# Side-chain replacements in an antibody against a clam BTB and MATH protein

A tyrosine on a helix, with an arginine and a lysine close behind it in sequence, marks the site studied here. The target is BTB and MATH domain-containing protein 15-like from Ruditapes philippinarum, possibly a single domain of it, and the binder is an antibody Fv. Every structure and outcome below is computed, and none comes from measurement.

Target sequence: MEEDVTCFRTSLAEGFKICDGSITDEEKSSDIKTGNDKSTFDFSEKTWTNDFALIVEDEKLYVSKAVLALLSPVFNRMFQTDFREKDQTELNLPGKKVREMRDFLRSIYPGMSECISDENVYKLLPLAEEYQVTTLTAKCERFLISRLNKELPADDTKMMLQTAAIYNMEDLLVKLCKECPNSLPEMLFRQIFSYLRKSFQRSWIN

Starting antibody: VH: QVQLQQSGTELKKPGASVKISCKATGYIFTKHIIEWIKQRPGHGLEWIGEIDPGDGDTNYNENFKGKATFTANTSSNTVYMQLSSLTSEDSAVYYCARSVRLLGIDYWGQGTLVTVSA VL: DIVMTQSQKFMSTSVGDRVSVTCKASQNIYFSLAWYQEKPGQSPKTLIYSYNLRQSGVPDRFTGSASGTDFTLTITNVQSEDLAEYFCQQSFDDTSTFGGGTKLEIK

Predicted structure:
């Protein structure tokens, strides 16, 4: 097994993951044939707790309304508006892809070990923004910060700046300025610093 | 779905003022700034300025200082632009637009026609 | 103020062609450039933001690119519905500015 530093650099080439705030080896044992592998949970089965169906494409994804409402102000409003006078057990989500929605649900649902990785971070962020799940946005930000190093290519640095601006990732912006100073042209650094100074002023006044 | 809904057409006399509203839905109102843009036939698009609804901070084009004033109401998710001392040069379509800092406008309002005539 | 120059005020092309609309900044604005489309009788619509990021719902035949302070909106396989005026805008400094626009005619 290679060291953490070597694993981190190899993971950049072959997929890198953060689960619960730690870096995990992407090699996973798949030789277990029990019925309770939570890493493969697909929301396909109705249970007494997951008794509400999200209809995505041709499939039903069974969830708890209470869980989604606590995590997402958007789902909370949808459930309050659509349900109070009707006994509805389903909600149609047109325009969503079932695989992406399933990955999203695994990323936010309590007790799931869904990792943020190179394969999913940019797919999860639009959904986190749409459904206003700020805890997921924060997980994605921590993952992107973990990928920073002085050897990061200029194109990747630019993509992280764009992402940080789109999703208001202030911690990522600060870390980019501190850990990749030679990757930022002086004029661009000044504009980023002006933006951060405004955020610090708001926080400092309170 | 992000949407910016502006108030309707205004017909005003010279010397009056007008207040245009822009109601934002589909996102966290304080996360993004709102820009205001003027369009007259033959003059292209002209940036009036911007407001950060998070703290009320404003920034105006020098050409519109004293003419335009921005305010925001976070309880109604609405931004306002007031134009004072109207003249015929203020006859235009005015847009509000959501802007991501450093990246540009991603969503436009439908526009508000203001006509100033005696 | 940063001046944004669209030197071609009018361009004419045919369905199926490739066309490039250009915009030059008077100073380095890095990635802080957007492209807007205004069709007759409609409000402007964002095509490209952050110089190369396509807005949702915009066909992939629209692409943005840059070389230094020279920015290009490229439209491949031009369609009749691309009849519009195209504007660039910089969002780098405190005072944002627009280019003068380029009207695209379809023969």

Numbering runs sequentially along each chain, without a standard antibody scheme. Each candidate is compared with the parent sequence, the best design so far.

## Light-chain Tyr49→Arg and Phe92→Tyr

Q: Is the predicted effect of this pair on affinity enhancing, neutral or detrimental?

A: Strongly detrimental. In the parent sequence, framework Tyr49 rests against target Ile166, and Phe92 in CDR-L3 against target Met187, Leu188 and Gln191. The candidate cannot be placed reliably. Added polarity may suit these largely hydrophobic surfaces poorly, but neither replacement can be singled out.

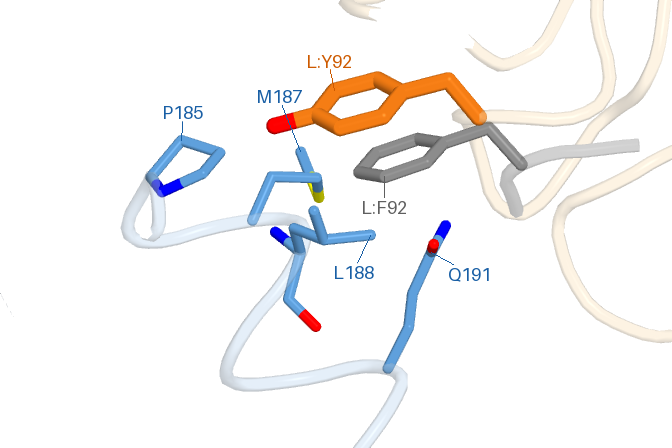
Light-chain Phe92→Tyr near target Met187, Leu188 and Gln191, with the old side chain gray, the new one orange and target residues blue. Throughout, dashed lines are the polar contacts of just the one model drawn; the text goes by what most predictions agree on, which may be fewer bonds.

## Heavy-chain Arg101→Lys and light-chain Tyr49→Asp

Q: Do these replacements raise predicted binding?

A: They don't; it is about flat. Lys101 in CDR-H3 still lies against target Tyr195 and avoids the arginine's closeness to positively charged target Lys198. Asp49 gives up target Ile166 and only grazes Gln162. Gains and losses may cancel.

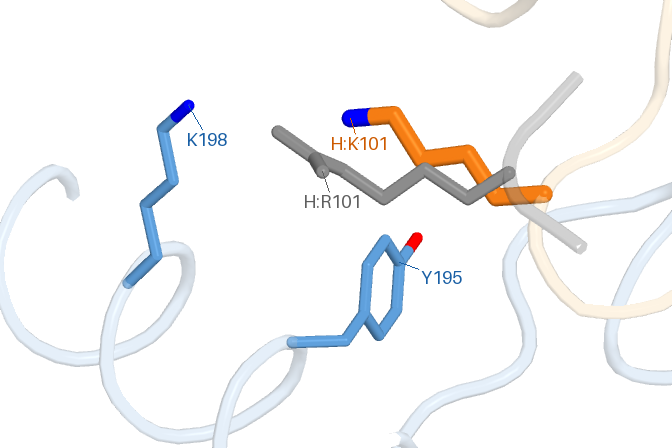
Heavy-chain Arg101→Lys with target Tyr195 and Lys198.

## Light-chain Asn52→Glu

Q: What happens to modelled binding when the antibody carries this replacement?

A: It improves. Asn52 in CDR-L2 hydrogen-bonds to target Gln162. Glutamate keeps that bond and, being longer and negative, adds a salt bridge to target Lys158, which probably outweighs the contacts its neighbours lose. This candidate becomes the parent sequence.

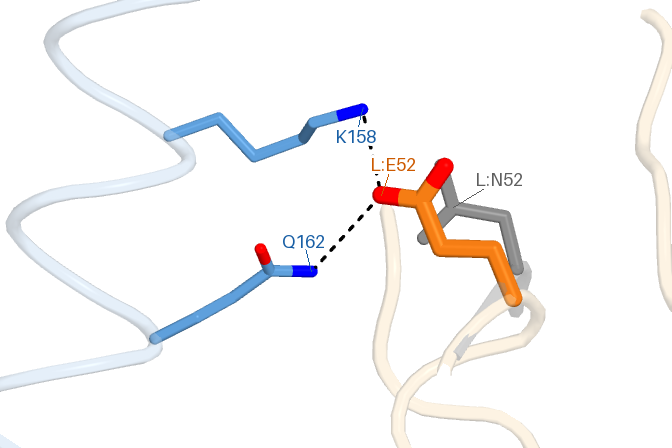
Light-chain Asn52→Glu with target Lys158 and Gln162.

## Heavy-chain Lys31→Tyr and Asp57→Glu

Q: Does this pair render the antibody less effective at binding, as predicted?

A: No, more effective. Tyr31 in CDR-H1 keeps the lysine's packing on target Asn168 but loses its backbone hydrogen bond. In CDR-H2, Asp57 hardly reaches target Lys198, whereas the longer Glu57 forms a salt bridge. Heavy-chain His32 also gains a hydrogen bond to the backbone of target Ile166. The credit cannot be divided, and both replacements enter the parent sequence.

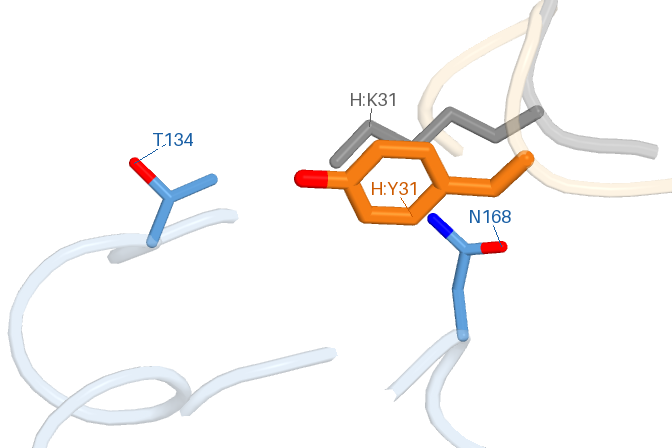
Heavy-chain Lys31→Tyr with target Thr134 and Asn168.

## Light-chain Ser50→Arg and Leu53→Glu

Q: Is this variant predicted to strengthen or weaken binding?

A: To weaken it greatly. Both original CDR-L2 residues meet target Gln162, Ser50 through a hydrogen bond and Leu53 through packing. The candidate has no dependable bound position, so crowding or poorly accommodated charge remains a guess.

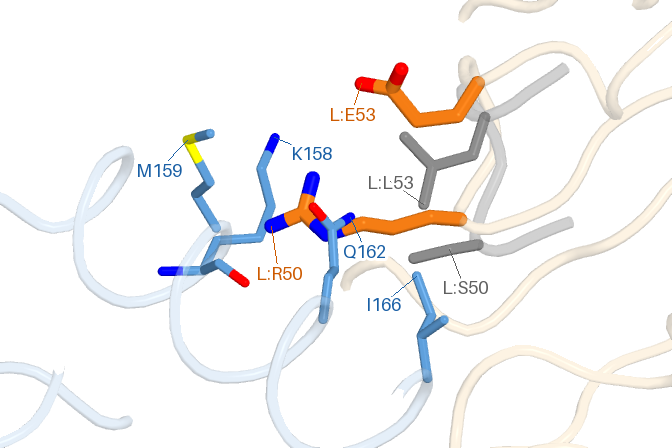
Light-chain Ser50→Arg and Leu53→Glu, laid onto the earlier pose near target Lys158, Gln162 and Ile166.

## Heavy-chain Asp55→Tyr and light-chain Asp93→Leu

Q: How should the computed effect on affinity be classified?

A: Neutral. Asp55 in CDR-H2 has no lasting contact, and tyrosine there leans on target Arg202. In CDR-L3, Asp93 skims target Gln191 and Tyr195, and leucine skims only Gln191. Both positions seem peripheral.

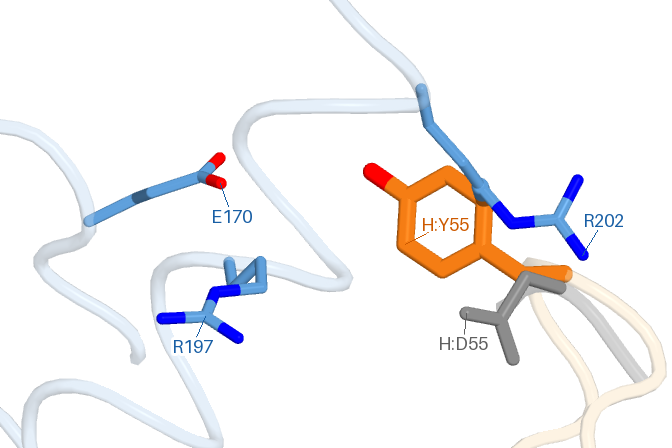
Heavy-chain Asp55→Tyr with target Glu170, Arg197 and Arg202.

## Light-chain Phe92→Gln

Q: Does this replacement raise predicted binding?

A: It doesn't; it lowers it. Glutamine still meets target Gln191, but loses the ring's packing on target Met187 and Leu188, along with backbone hydrogen bonds to Gln191 and Tyr195. A flexible amide is probably a poor cover for this hydrophobic patch.

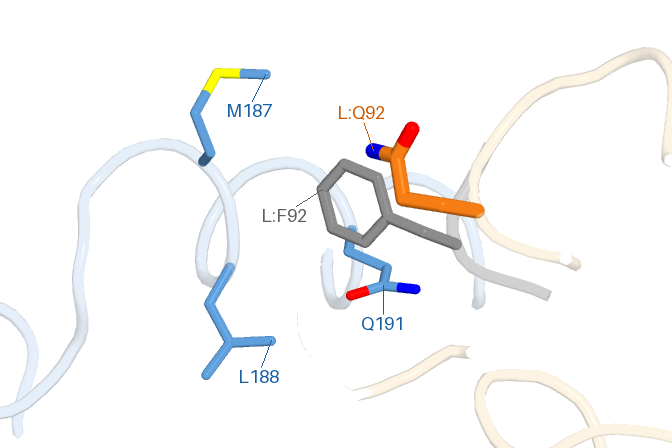
Light-chain Phe92→Gln with target Met187, Leu188 and Gln191.

## Heavy-chain Leu103→Tyr

Q: What is expected to happen to binding with tyrosine here?

A: It probably deteriorates sharply. Leu103 in CDR-H3 fits against target Gln162, Ala165 and Ile166, while the candidate finds no convincing pose. The space may be too tight for a long, rigid ring.

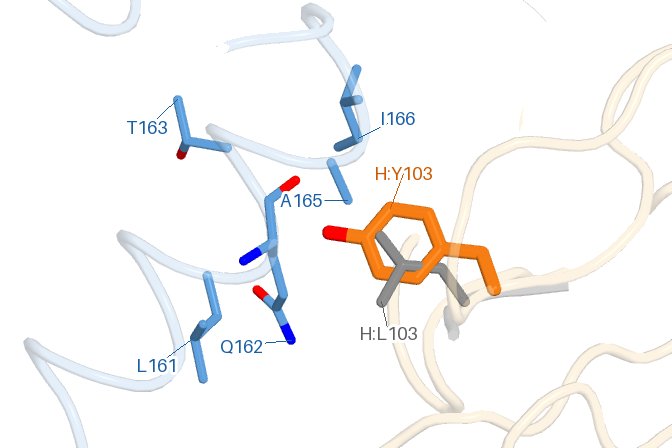
Heavy-chain Leu103→Tyr with target Gln162, Ala165 and Ile166.

## Light-chain Ser50→Leu

Q: Does the prediction make this antibody a less effective binder?

A: Yes, much less effective. The serine's hydrogen bond to target Gln162 disappears and the antibody shifts, leaving Leu50 just brushing target Leu188. Light-chain Tyr30 and Phe31 lose packing, which new heavy-chain contacts apparently cannot offset. Taken with the arginine candidate, this suggests a need for a small polar residue.

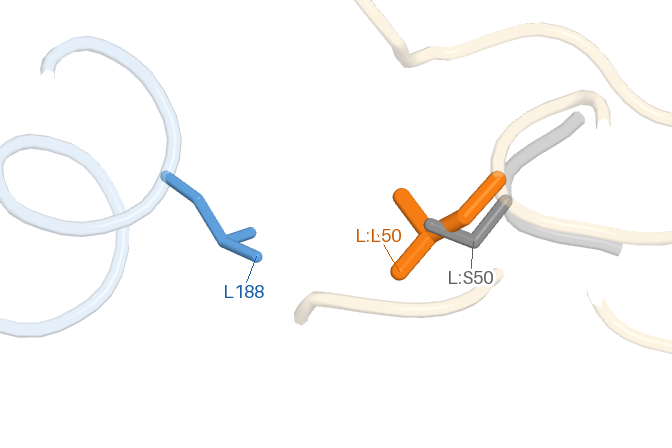
Light-chain Ser50→Leu with target Leu188, the old binder laid onto the new pose.

## Light-chain Leu53→His

Q: Is histidine here predicted to strengthen or weaken binding?

A: To weaken it severely. Leucine lies against target Gln162, and with histidine no trustworthy complex emerges. As with the earlier glutamate, a polar group may substitute badly for aliphatic packing, though no new contacts are available to confirm it.

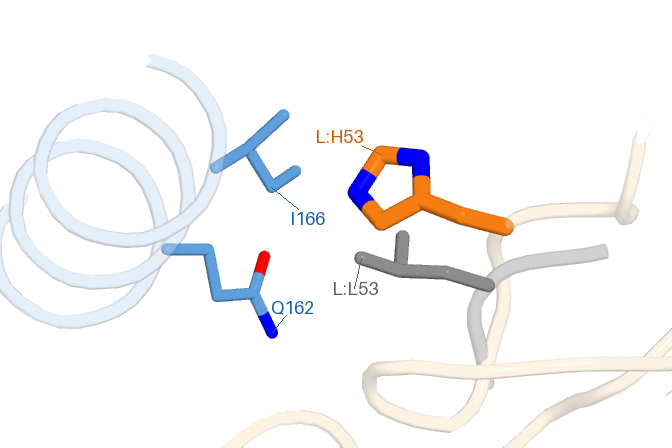
Light-chain Leu53→His with target Gln162 and Ile166.

## Heavy-chain Asp55→Glu

Q: Is the modelled effect on affinity enhancing, neutral or detrimental?

A: Neutral. Neither acid holds a persistent contact with the target, so the extra methylene seems to bring no partner within reach.

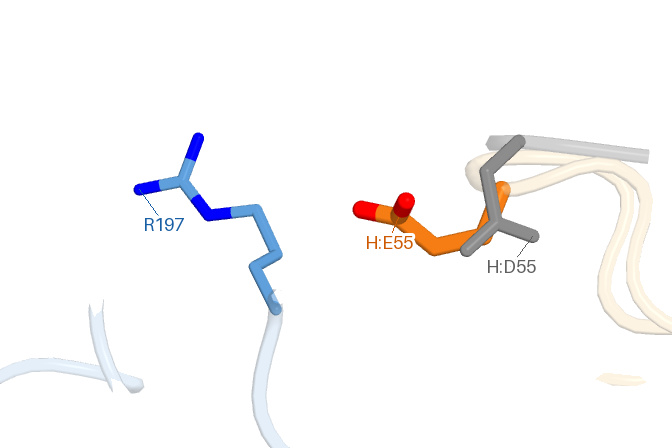
Heavy-chain Asp55→Glu with target Arg197.

## Light-chain Phe31→Leu and Tyr51→Glu

Q: Does this pair raise computed binding?

A: It doesn't; binding is roughly flat. Phe31 in CDR-L1 covers target Lys158, Leu161 and Leu188, whereas leucine keeps only Lys158. Glu51 turns the tyrosine's hydrogen bond with that lysine into a salt bridge, while light-chain Glu52 loses its bond to target Gln162. These changes may balance.

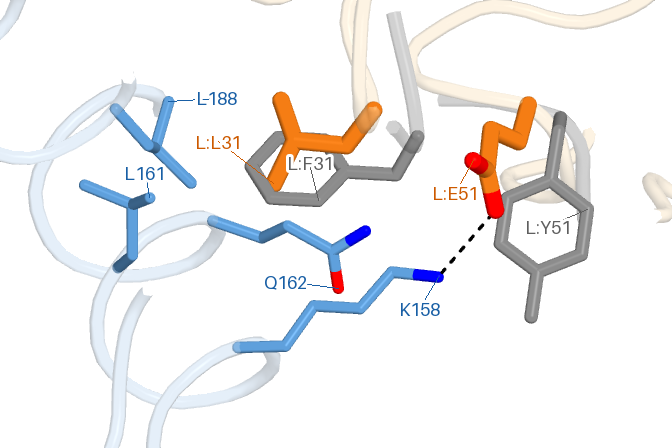
Light-chain Phe31→Leu and Tyr51→Glu with target Lys158, Leu161, Gln162 and Leu188.

## Heavy-chain Tyr31→Glu

Q: What happens to predicted binding with glutamate here?

A: It deteriorates. Tyrosine rests on target Asn168, which glutamate scarcely meets, and heavy-chain His32 loses its bond to the target backbone. The missing packing is a plausible cause.

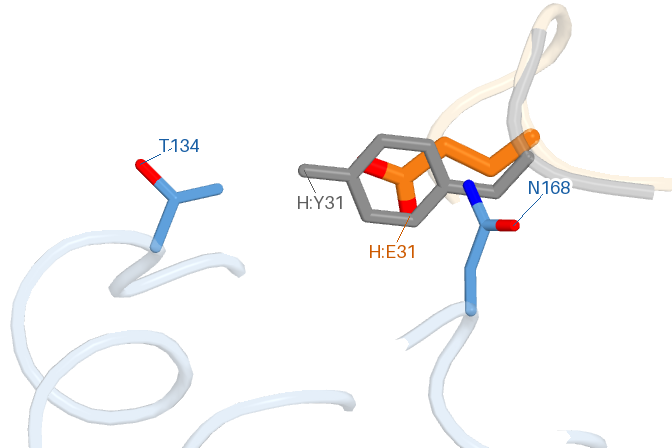
Heavy-chain Tyr31→Glu with target Thr134 and Asn168.

## Heavy-chain Ile28→Leu and light-chain Phe31→Leu

Q: Is the antibody expected to bind less effectively with these leucines?

A: No, about equally well. Leu28 in CDR-H1 sits on target Gln132 as isoleucine does. Leu31 makes only glancing contact with the target surface that phenylalanine covers. With no new salt bridge to compensate this time, the ring appears dispensable.

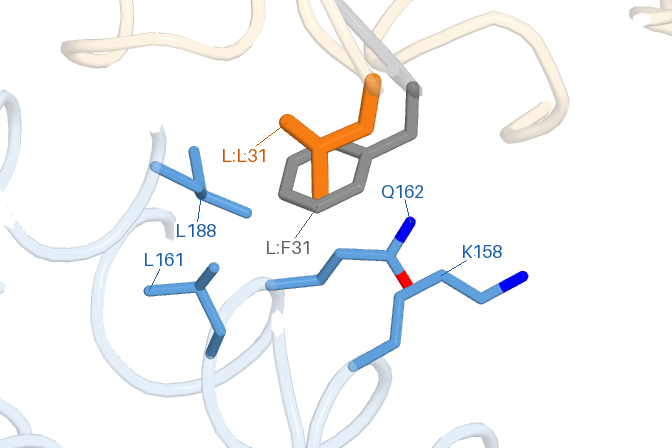
Light-chain Phe31→Leu with target Lys158, Leu161, Gln162 and Leu188.

## Heavy-chain Tyr31→Asn

Q: Is this variant predicted to strengthen or weaken binding?

A: Neither; it stays about the same. Asparagine preserves packing on target Asn168 and adds a hydrogen bond to it. Heavy-chain His32 again loses its bond, so contact with Asn168 better explains the difference from glutamate. Tyrosine stays in the parent sequence.

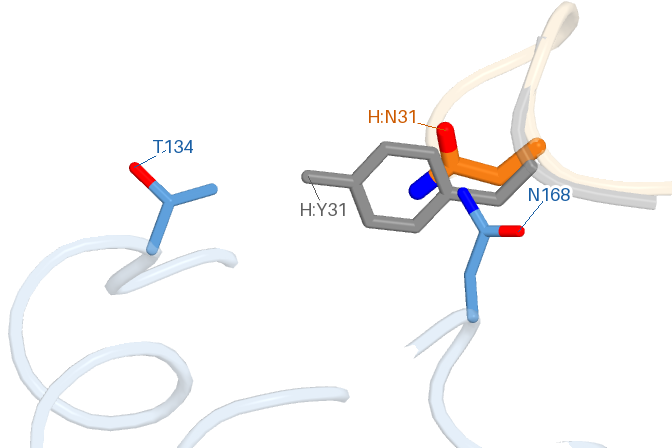
Heavy-chain Tyr31→Asn with target Thr134 and Asn168.

## Heavy-chain Leu102→Tyr and light-chain Ser91→Ala

Q: How should this pair's predicted effect on affinity be classified?

A: Enhancing. Leu102 in CDR-H3 packs only on target Tyr195. Tyrosine also reaches target Leu161, Ala165, Leu173 and Ile192, and hydrogen-bonds to the Leu161 backbone, suggesting a hydrophobic pocket with an acceptor for its hydroxyl. Ser91 in CDR-L3 merely grazes Tyr195, whereas Ala91 bonds to it through its backbone. Heavy-chain Arg101 gains a salt bridge to target Glu170 but nears positive Arg197. Neither replacement is tested alone, and both join the parent sequence.

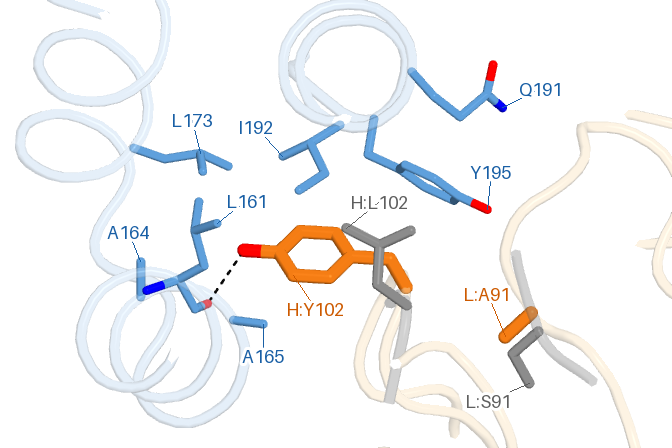
Heavy-chain Leu102→Tyr and light-chain Ser91→Ala with target Leu161, Ala165, Leu173, Ile192 and Tyr195.

## Heavy-chain Tyr31→Ser

Q: Does serine here raise predicted binding?

A: It doesn't; it lowers it. Serine seems too short to replace the tyrosine's packing and, like glutamate, makes only faint contact with target Asn168. Light-chain Phe92 also loses its backbone bond to target Tyr195, although packing on target Met187 returns.

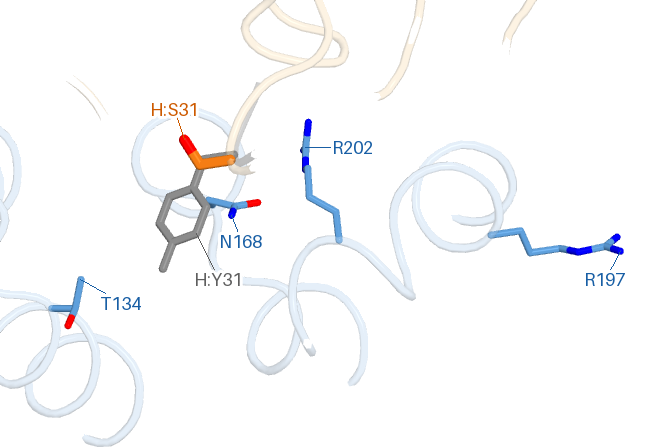
Heavy-chain Tyr31→Ser with target Thr134, Asn168, Arg197 and Arg202.

## The resulting antibody

The best design carries heavy-chain Lys31→Tyr, Asp57→Glu and Leu102→Tyr with light-chain Asn52→Glu and Ser91→Ala. It is predicted to bind far better than the starting antibody, with a confidently modelled interface.

Final sequence: VH: QVQLQQSGTELKKPGASVKISCKATGYIFTYHIIEWIKQRPGHGLEWIGEIDPGDGETNYNENFKGKATFTANTSSNTVYMQLSSLTSEDSAVYYCARSVRYLGIDYWGQGTLVTVSA VL: DIVMTQSQKFMSTSVGDRVSVTCKASQNIYFSLAWYQEKPGQSPKTLIYSYELRQSGVPDRFTGSASGTDFTLTITNVQSEDLAEYFCQQAFDDTSTFGGGTKLEIK

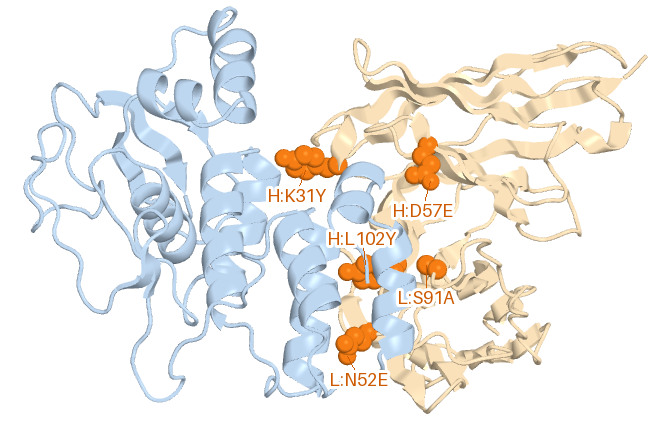
The whole final complex, with the target pale blue, the binder pale orange and side chains that differ from the start as orange spheres.

## What this target wants

The predictions favor a CDR-H3 that matches the hydrophobic surface between the target's helices: tyrosine at heavy-chain 102, reaching from target Tyr195 to Leu161 and accompanied by light-chain Ala91, and leucine at heavy-chain 103 against target Ala165 and Ile166. Around target Gln162, they favor small, polar Ser50 and aliphatic Leu53 on the light chain, plus Glu52 to pair with target Lys158.

They also favor phenylalanine at light-chain 92 and a side chain at heavy-chain 31 that packs on target Asn168, such as tyrosine or asparagine. Heavy-chain Glu57 lies against target Lys198, though its salt bridge is absent from the final model. Heavy-chain 55 and light-chain 31 and 93 look tolerant.

The predictions argue against bulk at light-chain 50 or heavy-chain 103, polar replacements at light-chain 53 or 92, and residues at heavy-chain 31 that lose their hold on target Asn168.